Target, an archaeal NusA-like transcription termination signal-binding factor: MMEKQKTVYDLELIKIINLFENITKARVKDAFYMKEVLTFIVFEGDMFKALGKNLVNLHRIEELLKKKVKIVEFNNDLVKFTANLIFPYKVKSITVEDKIVTIIDDDTKTKGLIIGAKAQNLRQYESVVKKYFDIEEIKVV

Starting design, a 65-residue minibinder: NPEEDEYWGSFTLSMAEALAKWVKERGLNAEQMMEMVRDHRKYAPPKFRAQYDAFAKRVEELLNQ

Backbone model:
């Protein structure tokens, strides 16, 4: 019985999304955990609404949830969305060709953090991007 | 619209200080944050553009310190 907890997680995330939207008035497109970091994707234009005046919304949400959260602004531009998703990591460039997103950087440590252990982070970035864009793969070179 | 006015009026010098502090404390990418700040100007109603530009300039000054 390894699947029972799916329903519990979905309900908890729905409650957390509702809390976020009620406090911020920002529109949440998606929410998920990445490496135990609760991540919210908000619609384009809603980033600073989510942060709130003097970041009051961000501070209140983190206080109520007792954890740091990551806020990602959605963008209809695949390259910009990928850059937002991998924030705060700065990379040399992001290119797209034949449904393959290529993240390009010279710093081995930064690339390792984006990929994560056993490519866990990279596969999750890929899974999130695939929800919204017709891509086959994200590569890091 | 009072809700829109409240939102755009919140881009103050105090907001710039809070945003820059958050970026520095969390080790966030200052250059990418500035890009987001500059891009958001495109939504600003005309009567708030001067205030928004002052806010954006202040964020940039603080992040370059």
């Amino acid at each position: 019985m390894m699947e029972k907890q799916k329903t519990v997680y979905d309900l908890e995330l729905i409650k957390i999304i509702n809390l976020f939207e009620n406090i911020t008035k920002a529109r949440v497109k998606d929410a998920f955990y990445m490496k135990e970091v609760l991540t919210f994707i908000v619609f384009e234009g809603d980033m600073f609404k989510a942060l709130g005046k003097n970041l009051v919304n961000l501070h209140r949400i983190e206080e109520l949830l007792k954890k740091k959260v990551k806020i990602v602004e959605f963008n209809n531009d695949l390259v910009k969305f990928t850059a937002n998703l991998i924030f705060p990591y700065k990379v040399k460039s992001i290119t797209v060709e034949d449904k393959i997103v290529t993240i390009i950087d010279d710093d081995t440590k930064t690339k390792g953090l984006i990929i994560g252990a056993k490519a866990q982070n990279l596969r999750q970035y890929e899974s999130v991007v695939k929800k919204y864009f017709d891509i086959e793969e994200i590569k890091v070179v | 619209n009072p809700e829109e006015d409240e939102y755009w009026g919140s881009f103050t010098l105090s907001m710039a200080e809070a945003l820059a502090k958050w970026v520095k404390e969390r080790g966030l990418n200052a250059e990418q944050m500035m890009e987001m700040v500059r891009d958001h100007r495109k939504y600003a109603p005309p009567k708030f553009r001067a205030q928004y530009d002052a806010f954006a300039k202040r964020v940039e000054e603080l992040l370059n310190q």

The site on the target combined a hydrophobic patch (Met47, Phe48, Leu51, Leu55 and Leu58), the polar loop residues Lys53 and Asn54, and a second stretch from Ala83 to Lys90. Charged residues such as Glu44 and Glu62 also met the binder, which used three helices and their connecting loops. Every structure and binding outcome here was computed rather than measured.

## Design 1: T12D/A30P/Y43K

In the starting binder, Thr12 grazed target Asn54, Ala30 had no steady partner, and Tyr43 rested on target Gly45. Computed binding went down sharply, and the variant could not be placed reliably. Proline may have disrupted helix 3, although the three effects could not be separated.

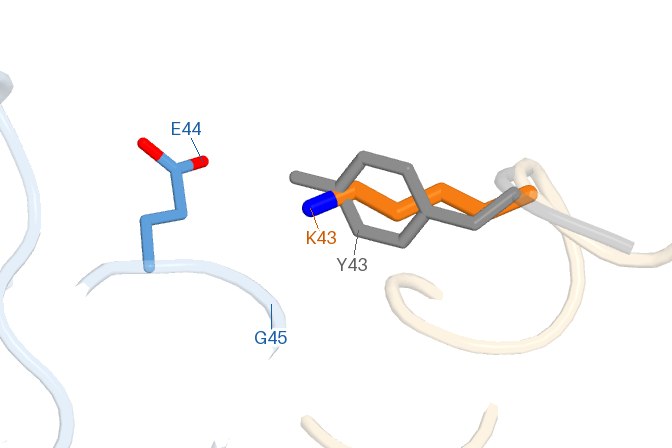
Y43K beside target Glu44 and Gly45, with the old side chain gray, the new one orange and target residues blue. Here and below, any dashes link polar atoms that lie close in one sampled model; the text counts only contacts that most of the models share.

## Design 2: R26F/Q32H/H40I

Binder Arg26 formed a salt bridge with target Glu62, Gln32 hydrogen-bonded to target Ala83 and Asn84, and His40 lay against target Gly45 and Phe48. The design ranked far lower, with no dependable binding geometry. Exchanging two polar side chains for hydrophobic ones may have contributed.

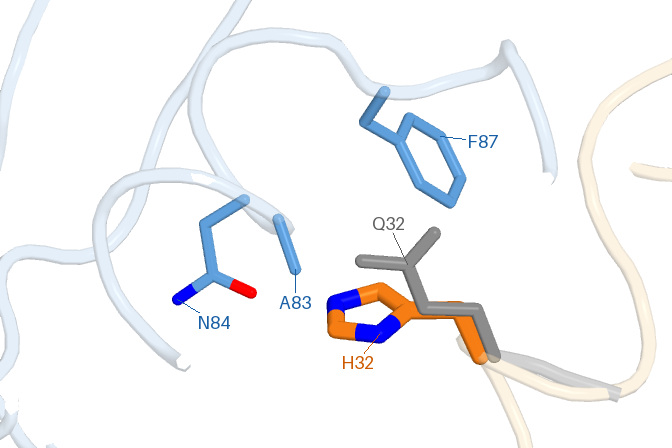
Q32H overlaid on the earlier pose, near target Ala83, Asn84 and Phe87.

## Design 3: F11Y/A18L/R26Y

Binder Phe11, Ala18 and Arg26 met target Phe48, Asn54 and Glu62, respectively. Replacing them was predicted to impair binding severely, and the complex became uncertain. A hydroxyl beside the target's Phe48 ring or extra bulk against its loop could have been responsible.

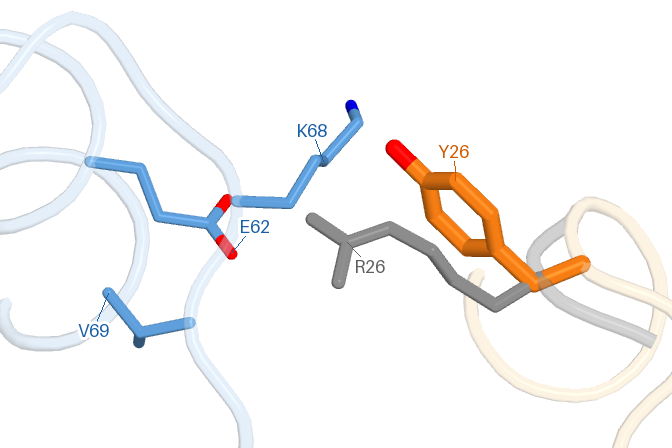
R26Y overlaid on the earlier pose, near target Glu62, Lys68 and Val69.

## Design 4: E25S

Glu25, on binder helix 2, had no lasting contact with the target. The replacement ranked lower. Serine found no partner either, so contacts did not explain the result; its weaker tendency to form helices might.

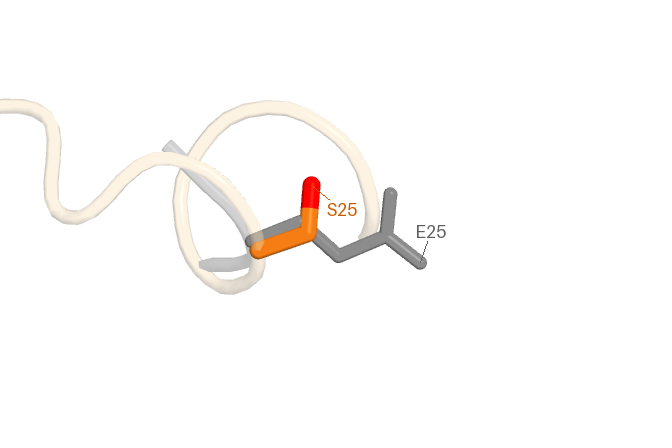
E25S, with no target residue close enough to be drawn.

## Design 5: Y7I/L19F/R26Q

Binder Tyr7 leaned on target Lys49, Leu19 touched target Phe48 and Leu55, and Arg26 paired with target Glu62. Computed binding fell steeply, leaving no trustworthy pose. Phenylalanine may have crowded position 19, or isoleucine may have substituted poorly for the ring at 7.

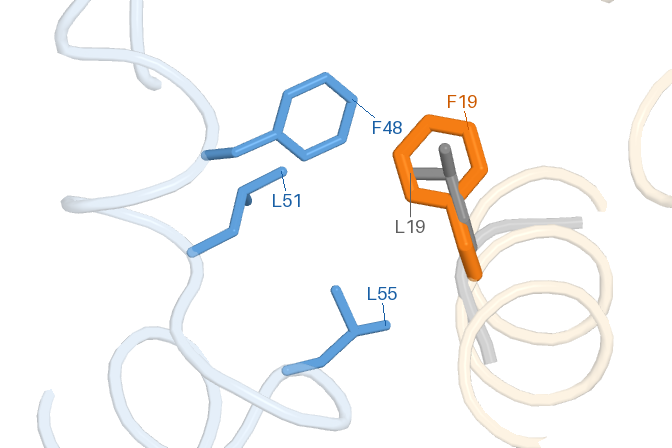
L19F beside target Phe48, Leu51 and Leu55.

## Design 6: L19Q

This replacement changed only binder Leu19, which sat against target Phe48 and Leu55. It ranked far below the start, and its placement was unresolved. Glutamine is similar in size but polar, which suggested that the position needed hydrophobic packing, against the target or within the binder.

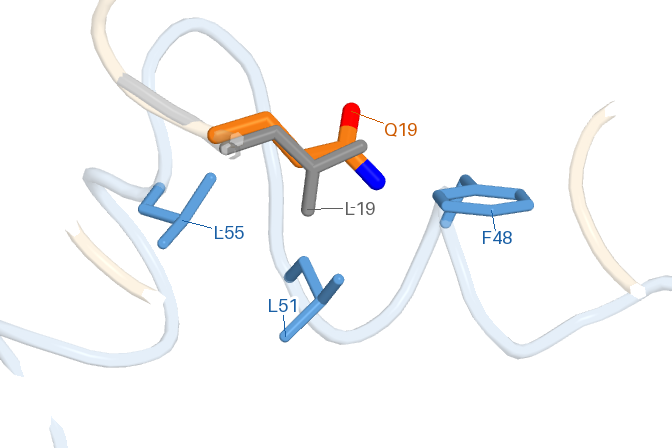
L19Q overlaid on the earlier pose, near target Phe48, Leu51 and Leu55.

## Design 7: M15G/A18S/H40Y

Binder Met15 lay along target Lys53 to Leu55, Ala18 touched target Asn54, and His40 met target Gly45 and Phe48. The combination was predicted to impair binding greatly, and no clear arrangement emerged. Glycine and serine may have destabilized helix 2, though the larger ring at 40 could also have mattered.

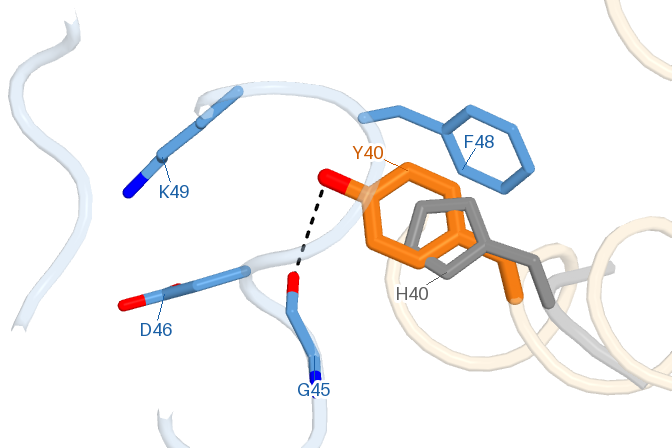
H40Y beside target Gly45, Asp46, Phe48 and Lys49.

## Design 8: M15Y/Q32H/Y43R

Binder Met15 covered the target loop around Asn54, Gln32 hydrogen-bonded to target Ala83 and Asn84, and Tyr43 touched target Gly45. Computed binding went up, making this the current lead.

Binder Tyr15 added a hydrogen bond to the backbone of target Gly52, and His32 kept the one to target Asn84. Arg43 formed a salt bridge with target Glu44, which binder Lys42 gave up. Target Phe48 gained contact with binder Met36 and lost it with binder Leu19. The new polar pairings plausibly helped, but no replacement was tested alone.

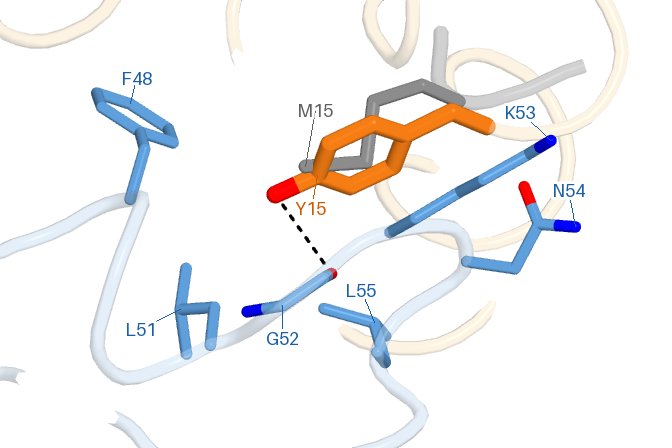
M15Y beside target Phe48 and the stretch from Leu51 to Leu55.

## Design 9: T12D

In the current lead, the loop residue Thr12 only brushed target Lys53 and Asn54. This design ranked higher and was carried forward. Asp12 formed a salt bridge with target Lys53, so complementary charge probably explained the gain. The same replacement had appeared in design 1, a reminder that a poor combination can conceal a useful change.

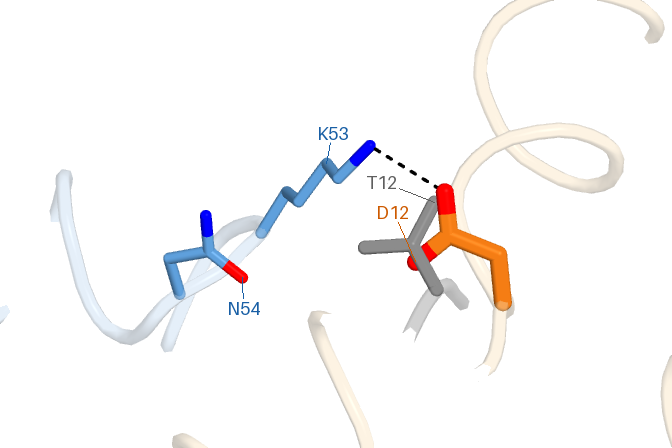
T12D beside target Lys53 and Asn54.

## Design 10: Y7L/F11K/V37N

Binder Tyr7 hydrogen-bonded to the backbone of target Lys49, while Phe11 and Val37 pressed on target Phe48. The design ranked far below the current lead and lacked a reliable pose. Leucine's side chain cannot hydrogen-bond, and lysine and asparagine probably suited the target's aromatic ring poorly.

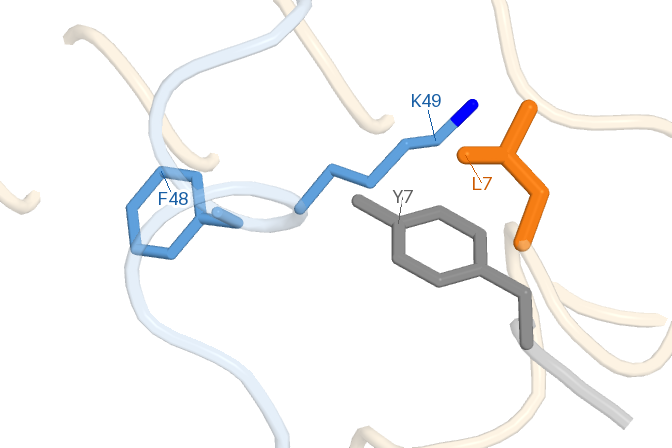
Y7L overlaid on the earlier pose, near target Phe48 and Lys49.

## Design 11: D12Q/L28W/H32I

Binder Asp12 paired with target Lys53, Leu28 touched target Phe87 and Pro88, and His32 hydrogen-bonded to target Asn84. A large drop in computed binding followed, with the geometry left uncertain. Removing a charge, removing a hydrogen-bonding group and adding a bulky ring were all possible causes.

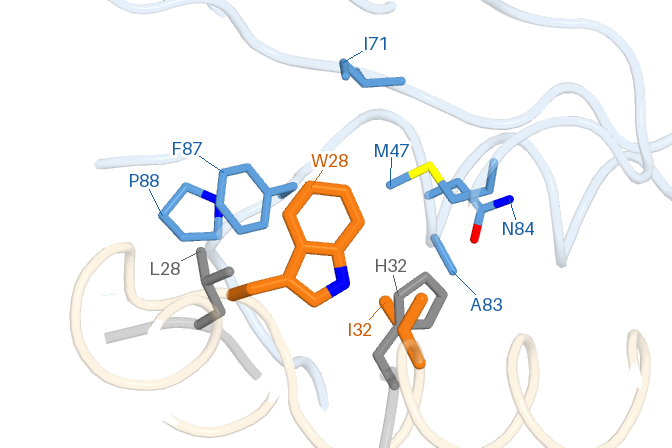
H32I and L28W near target Ala83, Asn84, Phe87 and Pro88.

## Design 12: F11Y

Binder Phe11 packed against target Phe48, and the replacement added just a hydroxyl. That alone was predicted to impair binding severely, and no convincing complex remained. The ring probably occupied a snug, nonpolar space, which might also account for design 3.

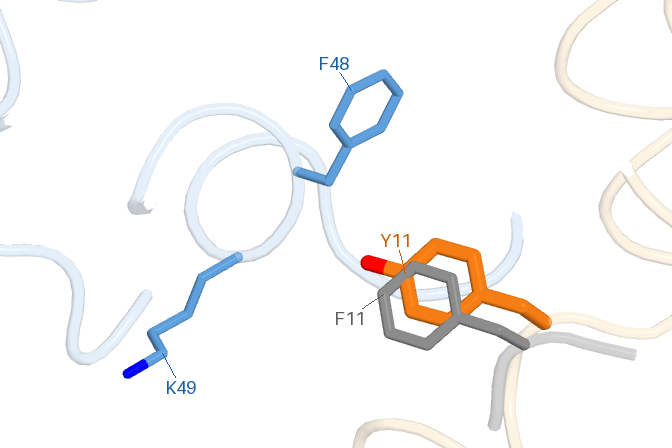
F11Y beside target Phe48 and Lys49.

## Design 13: F11P/W22Y/H32Q

Binder Phe11 met target Phe48, Trp22 spanned target Leu51, Leu55 and Leu58, and His32 bonded to target Asn84. Computed binding went far down, without a settled pose. Since the starting binder had carried Gln32, lost packing at 11 or 22 seemed the likelier cause.

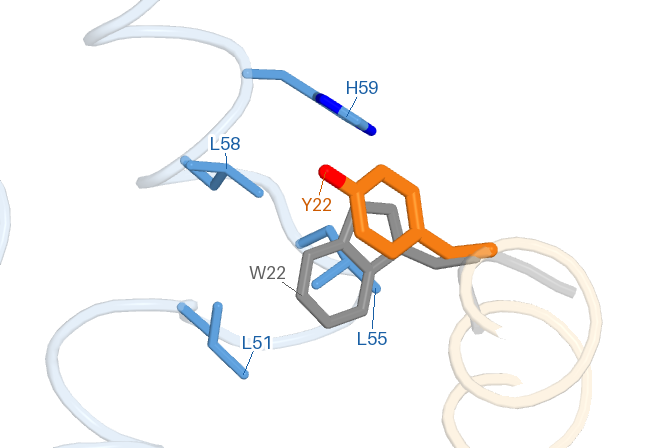
W22Y overlaid on the earlier pose, near target Leu51, Leu55, Leu58 and His59.

## Design 14: Y7R/S10T/Y15V

Binder Tyr7 and Tyr15 hydrogen-bonded to the target backbone at Lys49 and Gly52, and Ser10 touched target Lys53. The variant ranked much lower and could not be positioned with confidence. Valine probably lacked tyrosine's reach, while arginine may have been repelled by the target's lysines.

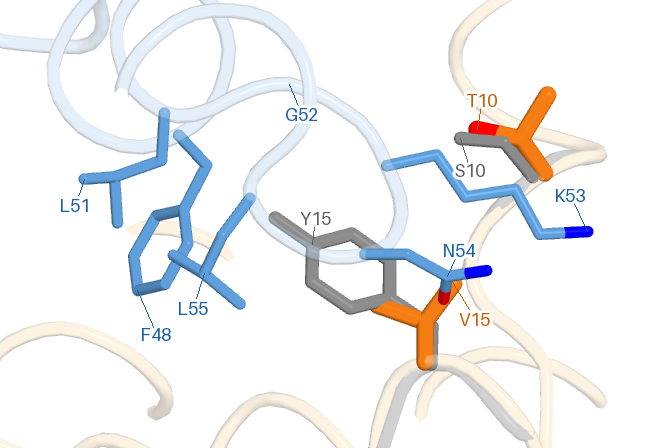
Y15V and S10T overlaid on the earlier pose, near target Gly52, Lys53 and Asn54.

## Design 15: W22S

Binder Trp22 lay across target Leu51, Leu55 and Leu58. With serine there, computed binding dropped steeply and no reliable placement was found. A small polar side chain presumably could not cover the leucines as the broad indole ring had.

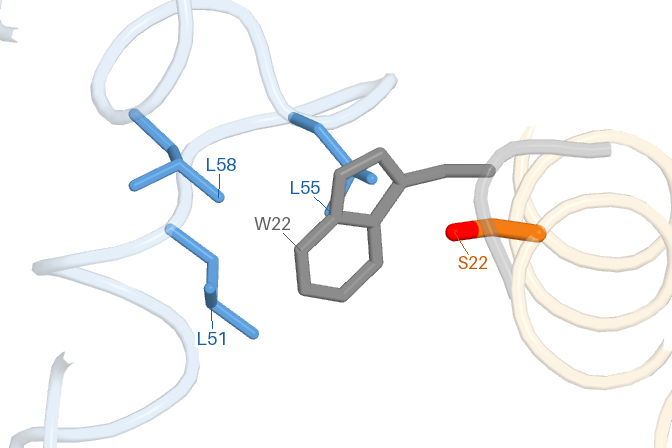
W22S beside target Leu51, Leu55 and Leu58.

## Design 16: Y15V/N29S/M33F

Binder Tyr15 followed target Gly52 to Asn54, Asn29 touched target Phe87 and Lys90, and Met33 met target Phe48. The set was predicted to impair binding heavily, leaving the pose in doubt. Valine at 15 was again a suspect, though a rigid ring at 33 could also have crowded the interface.

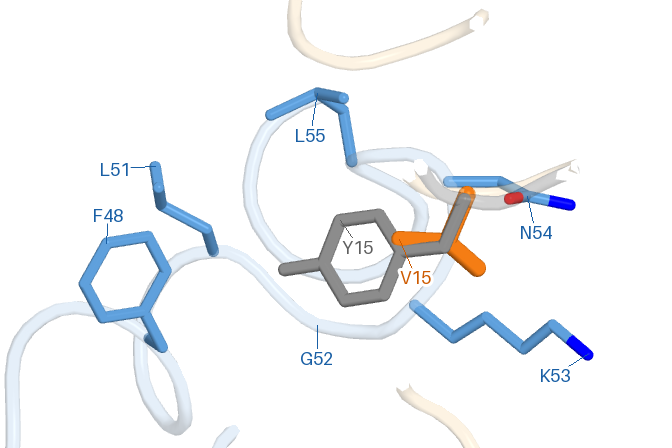
Y15V overlaid on the earlier pose, near target Phe48 and Leu51 to Leu55.

## Design 17: R26Q/L28M/N29D

Binder Arg26 paired with target Glu62 but also sat near the like charge of target Lys68. Leu28 touched target Phe87 and Pro88, and Asn29 touched target Phe87 and Lys90. The design ranked higher and became the current lead.

Binder Gln26 had no steady target contact, while Met28 and Asp29 kept their predecessors' partners. The backbone of Asp29 gained a hydrogen bond with that of target Pro88, and binder Tyr15 lost its packing against target Gly52. Relieved repulsion, a better-seated loop or a negative charge near target Lys90 could each have helped.

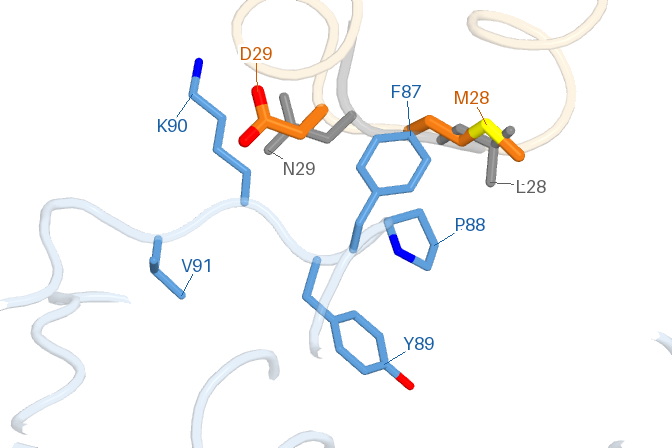
N29D and L28M beside target Phe87, Pro88, Tyr89, Lys90 and Val91.

## What this target wants

Design 17 was the best overall and ranked far above the start, carrying T12D/M15Y/R26Q/L28M/N29D/Q32H/Y43R.

Final sequence: NPEEDEYWGSFDLSYAEALAKWVKEQGMDAEHMMEMVRDHRKRAPPKFRAQYDAFAKRVEELLNQ

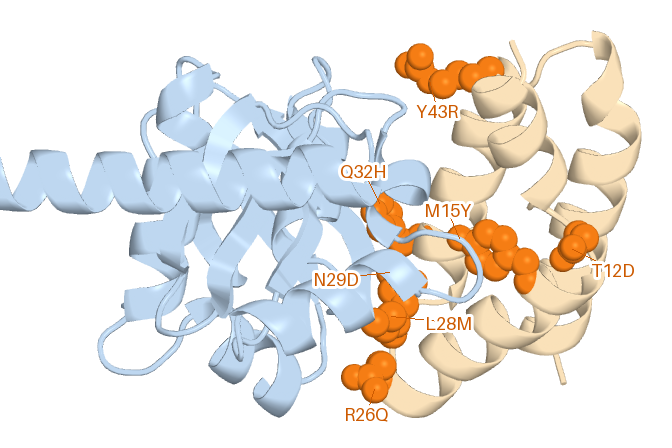
The final complex, with the target pale blue, the binder pale orange and side chains that differ from the start as orange spheres.

The predictions favored a closely fitted hydrophobic center. Binder Phe11, Met33, Met36 and Val37 gathered around target Phe48, and binder Trp22 covered the target's leucines. Single replacements gave the clearest support for phenylalanine at 11, a large hydrophobic ring at 22 and leucine at 19, although Leu19 no longer made steady target contact in the final complex.

Around that center, they favored complementary polar groups, most clearly an acid at binder position 12 facing target Lys53. Other features were supported only in combination: binder Tyr15 reaching the backbone of target Gly52, His32 beside target Asn84, Arg43 opposite target Glu44, and Met28 and Asp29 along the target's Phe87 loop. The binder's salt bridge to target Glu62 appeared dispensable.

The predictions argued against polar replacements at binder positions 11, 19 and 22, even one added hydroxyl at 11, and against serine at 25. More tentatively, they disfavored small side chains at 15 and proline or glycine in the helices.